Reading the interface between a nanobody and a Gordonia NADAR protein

The target is a NADAR domain-containing protein from Gordonia, and the sequence shown may be just one domain of it. The site combines helical surfaces with neighbouring loops, and the binder is a nanobody (VHH).

Target sequence: MSEHEAINRFRGDHYFLSNFFQVDFEMPVLGRVPSAEHAYQALKADDDRTRRKILDAESPGEAKRLGQSVPVRKDWQVGGRVGAMIQVLAVKFEVPQMAERLQATGCARLVEGNEHHDNFWGDCTCGAAACEERGTNMLGELLMWIRADTGAW

Starting nanobody: EVQLVESGGGVVQPGGSLRLSCAASGFTFRISRESWVRQAPGKGPEWVSAIYPRLGLILYADSVKGRFTISRDNSKNTLYLQMNSLRPEDTALYYCAKEALLFIPPLVYSSQGTLVTVSS

Structure prediction before any mutation:
């Protein structure tokens, strides 16, 4: 496999790049979180009760479902969601095993490819007209930025 | 320490324009969100626009989209808000904020604010 080929799906050997990958890490304020998805969904809320409910979810899928019904922070649409994701990923990839695996992707382009019409965090490849333009791939862009930022991973 | 000094407020008629500036000095952060926030009398803060300079990402609240333009002069470390087609409901104290995102919760530095009054 060429070092310059893209990683287009966060599955298999690359599942650790997915927010659904279960890895415990310590987030300031939130405490121990069982996945990036738990942490991200909890940061949607600005009250401790809602955050704890999400963090206690038994799976990343449940955390996501709970987060979808949360009245979000007032700044969410004006960049709050990107700031939350940056914070989560920065802490996740300070875990030594996560940092080592991220560095091992070398110079590969990281793309959160999906079939469920997410063109902000990823790039939907379903073939529908609404998904013809390349997605923003914000998750992949942040991962590549973190990979390059220190160089000391 | 980070210091933020804003300017450009004033009184303007409906339909008018103003340009706000926010000069930052002091320590720079590896990644930050830089925002314009407004607070009308008796109301909570409203984020009107933000920029992530390292990512090249610009965002606007729906209430100002198409009327306000955020921009940055990197050489002067200065953030701008061009406000066009101003309405009475844009009347508020406007301040800029800089959030150091690699702190949790983010370290937030804010200017004191400059008053924008849109009235006849």
């Amino acid at each position: 496999m060429s070092e310059h080929e893209a990683i287009n799906r966060f599955r298999g050997d690359h599942y650790f790049l997915s927010n659904f990958f279960q890895v415990d890490f310590e987030m300031p304020v939130l405490g121990r979180v069982p996945s990036a998805e738990h942490a991200y969904q909890a940061l949607k809320a600005d009250d401790d009760r809602t955050r704890r409910k999400i963090l206690d979810a038994e799976s990343p899928g449940e955390a996501k479902r709970l987060g979808q019904s949360v009245p979000v922070r007032k700044d969410w649409q004006v960049g709050g969601r990107v700031g939350a994701m940056i914070q989560v990923l920065a802490v996740k990839f300070e875990v030594p095993q996560m940092a080592e695996r991220l560095q091992a992707t070398g110079c590969a382009r990281l793309v959160e490819g999906n079939e469920h019409h997410d063109n902000f965090w990823g790039d939907c490849t379903c073939g529908a007209a609404a998904c013809e333009e390349r997605g923003t791939n914000m998750l992949g862009e942040l991962l590549m930025w973190i990979r390059a930022d220190t160089g000391a991973w | 320490e980070v210091q933020l000094v804003e300017s450009g407020g004033g009184v303007v008629q409906p339909g008018g324009s103003l340009r706000l500036s926010c000069a930052a000095s002091g320590f720079t952060f590896r990644i930050s969100r830089e925002s314009w926030v407004r607070q009308a009398p008796g109301k909570g803060p409203e984020w009107v626009s933000a920029i992530y300079p390292r990512l090249g990402l610009i965002l606007y609240a729906d209430s100002v989209k198409g009327r306000f333009t955020i921009s940055r002069d990197n050489s002067k470390n200065t953030l701008y808000l061009q406000m066009n087609s101003l309405r009475p409901e844009d009347t508020a104290l406007y301040y800029c904020a800089k959030e150091a995102l690699l702190f949790i919760p983010p370290l937030v530095y804010s200017s004191q604010g400059t008053l924008v009054t849109v009235s006849s």

The site centres on a target loop containing Asp75, Val78 and Gly79, which leads into a helix bearing Val82, Gly83, Ile86 and Gln87. Residues are numbered sequentially along each chain, not by an antibody scheme. All structures and effects on binding described here come from computation rather than experiment. Each mutant is compared with the parent sequence, the best design up to that point.

What does Y52F do? It is expected to reduce affinity greatly. The binder's Tyr52 lies against target Gly79, Val82, Gly83 and Ile86 and hydrogen bonds to the backbone of both glycines. Phenylalanine keeps the ring but lacks the hydroxyl, and the mutant cannot be placed reliably on the target, which suggests that those hydrogen bonds anchor the interface.

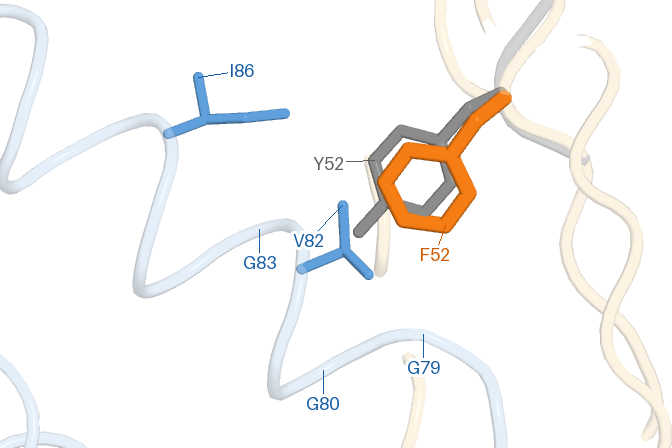
Y52F laid onto the parent's pose near target Gly79, Val82, Gly83 and Ile86, with the old side chain gray, the new one orange and target residues blue. Only one of the repeated predictions is pictured each time, with dashes for its possible hydrogen bonds; the text goes by what most predictions agree on, which may be fewer bonds.

How does F103E fare? This mutation is expected to enhance affinity, and it joins the parent sequence. Binder residue 103 hydrogen bonds to target Gln87 through its backbone both before and after, so the contacts do not explain the gain. Possibly glutamate suits an exposed position better than an oily ring does.

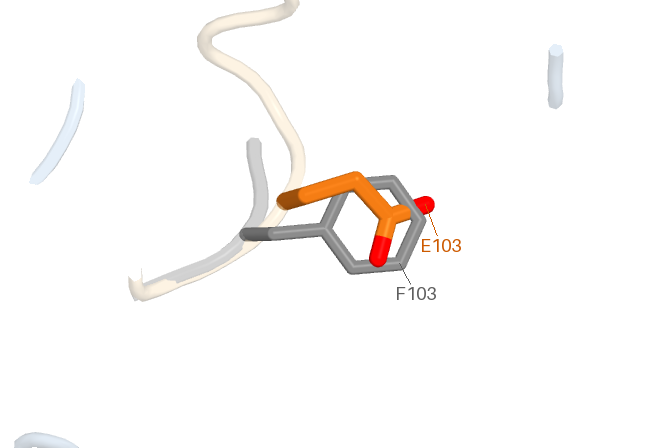
F103E, with no target residue close enough to be drawn.

What follows from R33T? Affinity is expected to fall sharply, so arginine stays. The binder's Arg33, although close to the like-charged target Arg73, forms a salt bridge with Asp75, hydrogen bonds to the Val78 backbone and rests against Asp75 and Gly79. Threonine is neutral and probably too short to replace these contacts, and no dependable binding arrangement emerges.

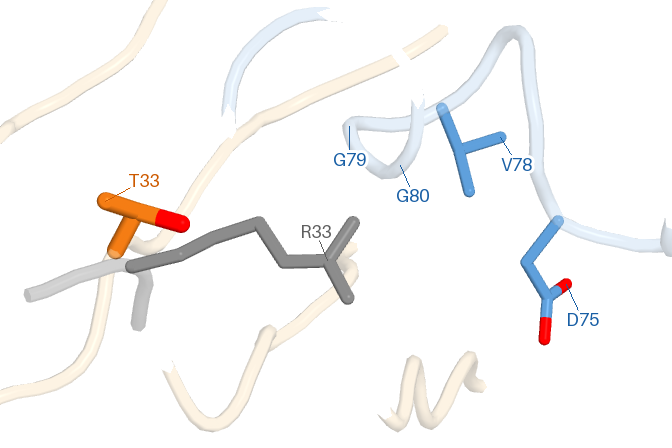
R33T beside target Asp75, Val78 and Gly79.

Does L102G change binding? It is expected to reduce affinity severely and is set aside. The binder's Leu102 leans on target Trp153, whereas with glycine the nanobody's placement becomes uncertain. Losing the hydrophobic contact may be responsible, as may the extra flexibility that glycine gives this binding loop.

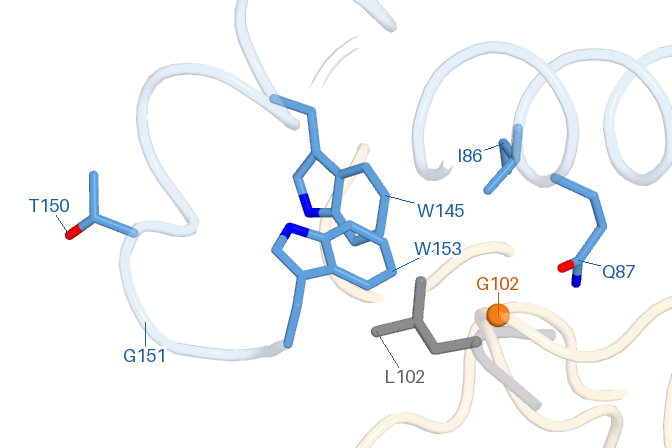
L102G with target residues including Ile86, Trp145 and Trp153.

And what about L102I? Predicted affinity is essentially unchanged, and the parent sequence keeps leucine. Isoleucine only grazes target Trp153, but the binder's neighbouring Leu101 gains packing against target Ile86 and Gln87. These shifts may offset each other, and the comparison with glycine suggests that having a substantial side chain here matters more than the exact fit to Trp153.

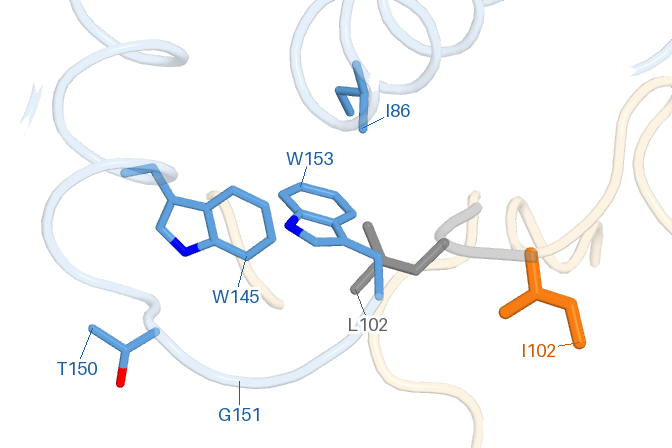
L102I near target Ile86, Trp145 and Trp153.

What is the effect of R30S? It is expected to leave affinity about the same and is not carried forward. In this parent, the binder's Arg30 lies against target Trp153, while serine makes no lasting contact. Elsewhere, binder Arg54 gains a salt bridge to target Asp149, and binder Leu59 loses contact with Gly79. The new charge pair may compensate, or position 30 may simply contribute little.

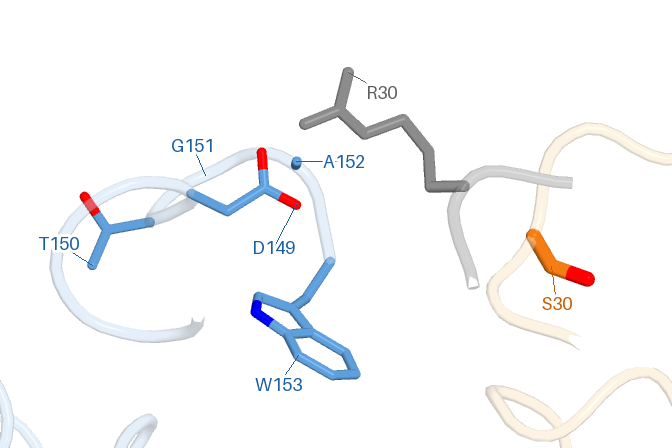
R30S alongside the target stretch from Asp149 to Trp153.

How does R33E compare with the parent? It is expected to reduce affinity by a wide margin. The binder gives up the arginine that pairs with target Asp75 and bonds to the Val78 backbone, and the modelled complex is no longer trustworthy. Glutamate might seem a partner for target Arg73, but the result suggests that the negative Asp75 is the more important neighbour.

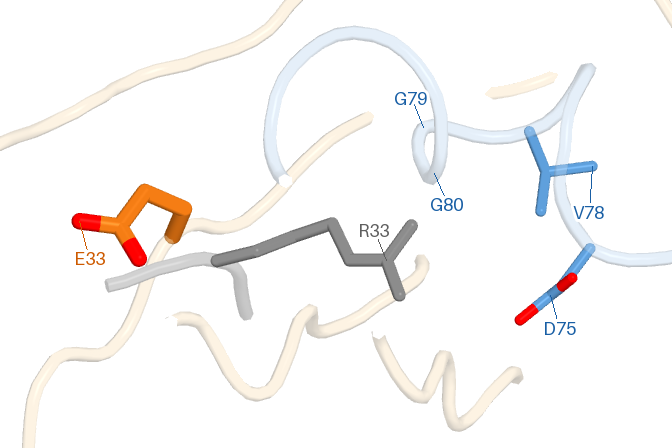
R33E with target Asp75, Val78, Gly79 and Gly80.

What happens with L59Y? The mutation is expected to enhance affinity, so the parent sequence now carries both F103E and L59Y. Like leucine, the binder's Tyr59 sits against target Val78 and Gly79, and its broad ring may cover that loop more fully, since glycine leaves the backbone accessible. The gain comes despite binder Arg33 losing its hydrogen bond to target Val78, and binder Leu55 and Leu57 losing contact with target Leu142 and Val82, respectively.

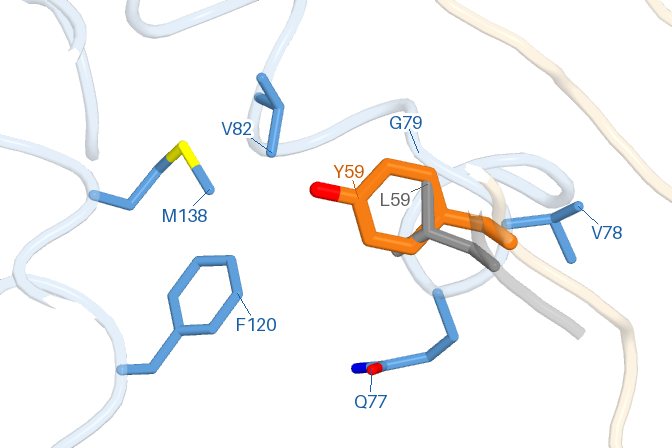
L59Y among target residues including Val78, Gly79, Phe120 and Met138.

Where does L101N lead? It is expected to reduce affinity strongly, and leucine is retained. The binder's Leu101 lies over Gly83 in the target helix, while the asparagine mutant has no convincing placement. A nonpolar side chain probably suits this patch because a polar amide is costly to bury without hydrogen-bond partners.

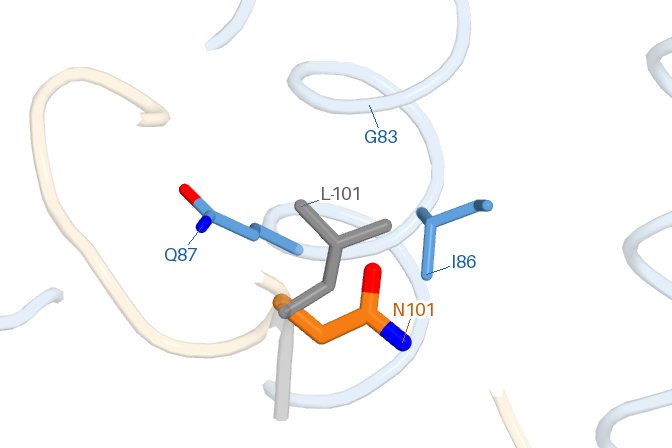
L101N next to target Gly83, Ile86 and Gln87.

Does A50V make a difference? Little change in affinity is expected, and alanine stays. Both alanine and valine at binder position 50 touch target Val78. There appears to be room for a slightly larger nonpolar group, with no evident reward for it.

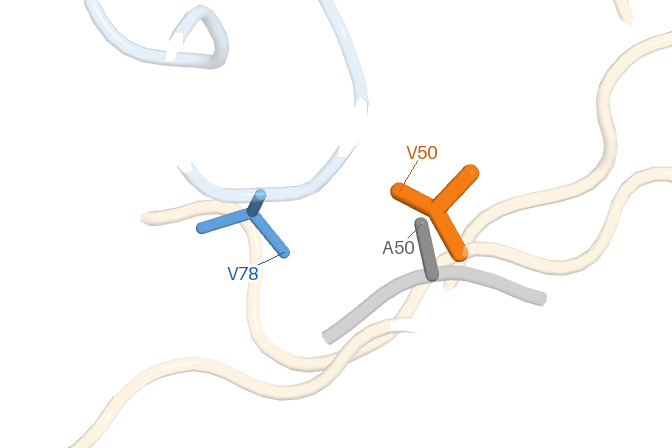
A50V beside target Val78.

What does A50Y do at the same position? This mutation is expected to reduce affinity greatly. Where the binder's Ala50 fits against target Val78, tyrosine leaves the complex without a reliable structure. Since valine is tolerated, the likely cause is a ring too large for the available space.

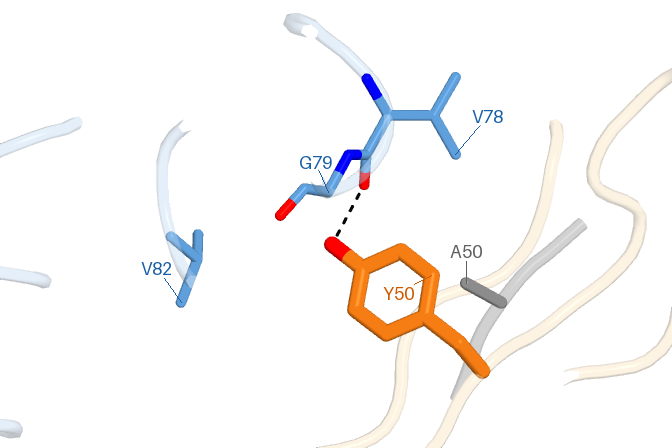
A50Y with target Val78, Gly79 and Val82.

How does the binder respond to P106T? A large reduction in affinity is expected, so proline remains. The binder's Pro106 only brushes target Gln87, yet the mutant cannot be positioned with any certainty. That faint contact does not explain the loss, but proline restricts the backbone and may hold the binding loop in shape.

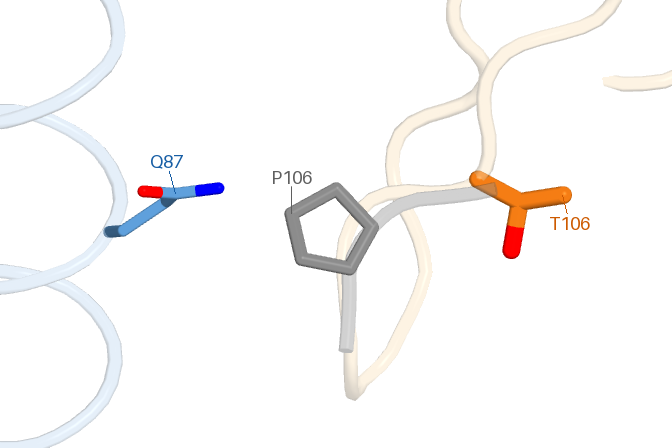
P106T laid onto the parent's pose, near target Gln87.

What does R33E do now that the parent contains Tyr59? Again it is expected to reduce affinity sharply. The binder's Arg33 still forms its salt bridge with target Asp75 in this parent, whereas Glu33 has no persistent contact and the nanobody sits differently on the target. Because this parent already lacks the hydrogen bond to Val78, the result points to the charge pairing as what matters.

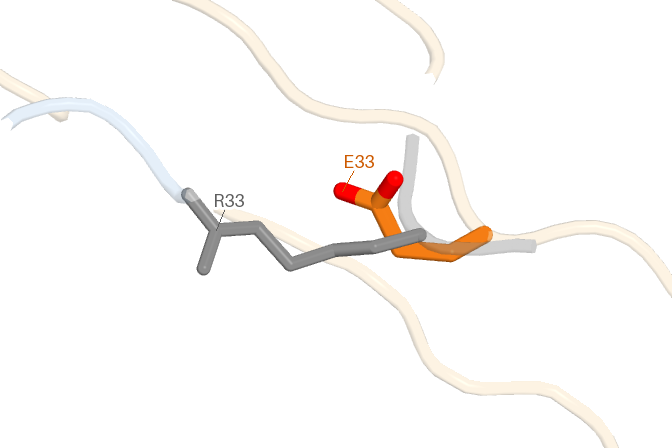
R33E with the parent binder laid onto the mutant's pose, and no target residue close enough to be drawn.

What comes of Y52V? It is expected to reduce affinity and is not kept. Valine holds none of the packing or hydrogen bonds that binder Tyr52 makes with target Gly79, Val82, Gly83 and Ile86. Binder Arg33, Leu57 and Ile104 gain contacts with target Val78, Val82 and Gln87, respectively, apparently too little to compensate. Together with Y52F, this suggests that hydrophobic character alone is insufficient here.

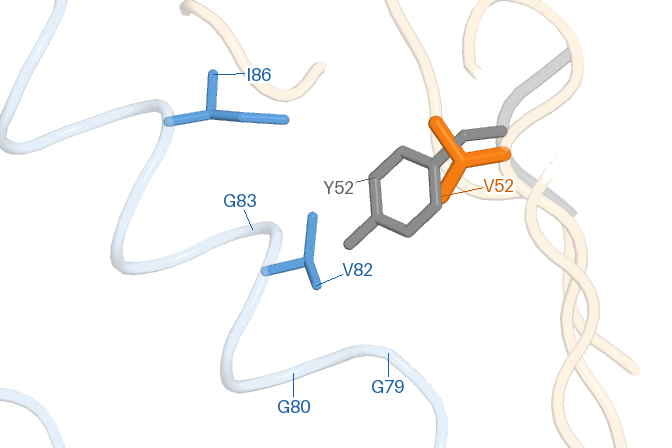
Y52V near target Gly79, Val82, Gly83 and Ile86.

How does A50G turn out? This mutation is expected to reduce affinity, so the binder keeps Ala50. Without the methyl group, the residue hardly reaches target Val78. Binder Arg33 and Glu103 gain hydrogen bonds to target Val78 and Gln87, but binder Glu99 comes close to the like-charged Asp75. Lost packing probably contributes, perhaps along with that repulsion.

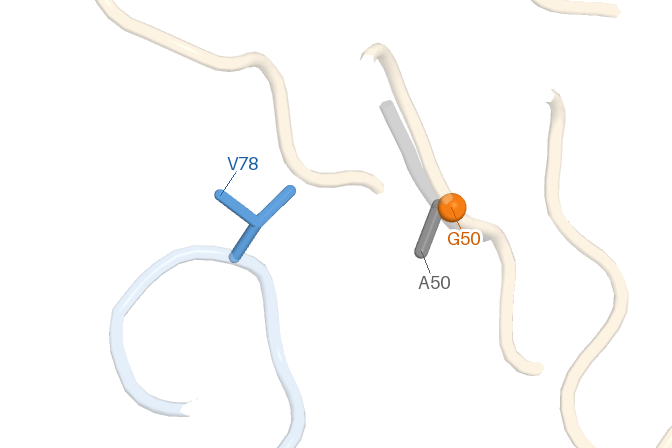
A50G next to target Val78.

What does R30K change? Affinity is expected to stay much the same, and the parent sequence stands. Here the binder's Arg30 forms a salt bridge with target Asp149 and touches Trp153, while lysine rests on Ala152 instead. Binder Leu101 and Ile104 gain contacts with target Gln87, and binder Glu99 approaches Asp75. As with serine, the result suggests that the arginine's contacts are dispensable.

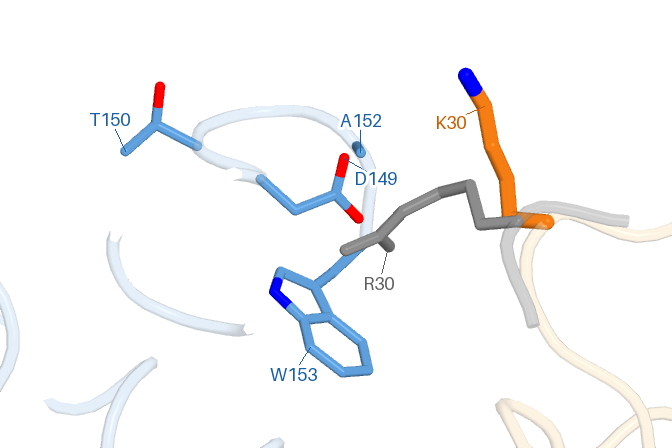
R30K with target Asp149, Ala152 and Trp153.

The best design overall carries F103E and L59Y. It is expected to have much higher affinity than the starting nanobody, and its interface is predicted with confidence.

Final nanobody: EVQLVESGGGVVQPGGSLRLSCAASGFTFRISRESWVRQAPGKGPEWVSAIYPRLGLIYYADSVKGRFTISRDNSKNTLYLQMNSLRPEDTALYYCAKEALLEIPPLVYSSQGTLVTVSS

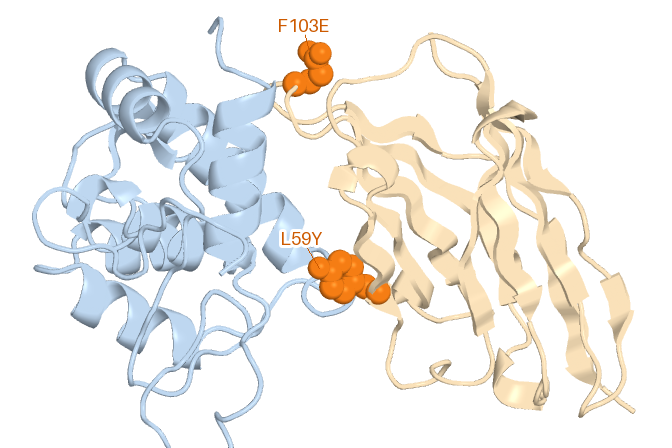
The whole final complex, with the target pale blue, the binder pale orange and the side chains changed by L59Y and F103E as orange spheres.

Against this target, the predictions favor a binder that grips the loop and helix from Asp75 to Gln87. Its apparent anchors are Arg33, which offers a positive charge to target Asp75, and Tyr52, which offers a ring for packing and a hydroxyl for the backbone of target Gly79 and Gly83. Around target Val78, they favor tyrosine over leucine at binder position 59 and a small nonpolar residue, alanine or valine, at 50. In the binder's long loop, they favor leucine at 101, leucine or isoleucine at 102, glutamate over phenylalanine at 103 and proline at 106.

Binder position 30 is permissive, accepting arginine, lysine or serine. The predictions argue against a short neutral or an acidic residue at 33, loss of the hydroxyl at 52, glycine or a bulky ring at 50, a polar amide at 101, glycine at 102 and threonine at 106.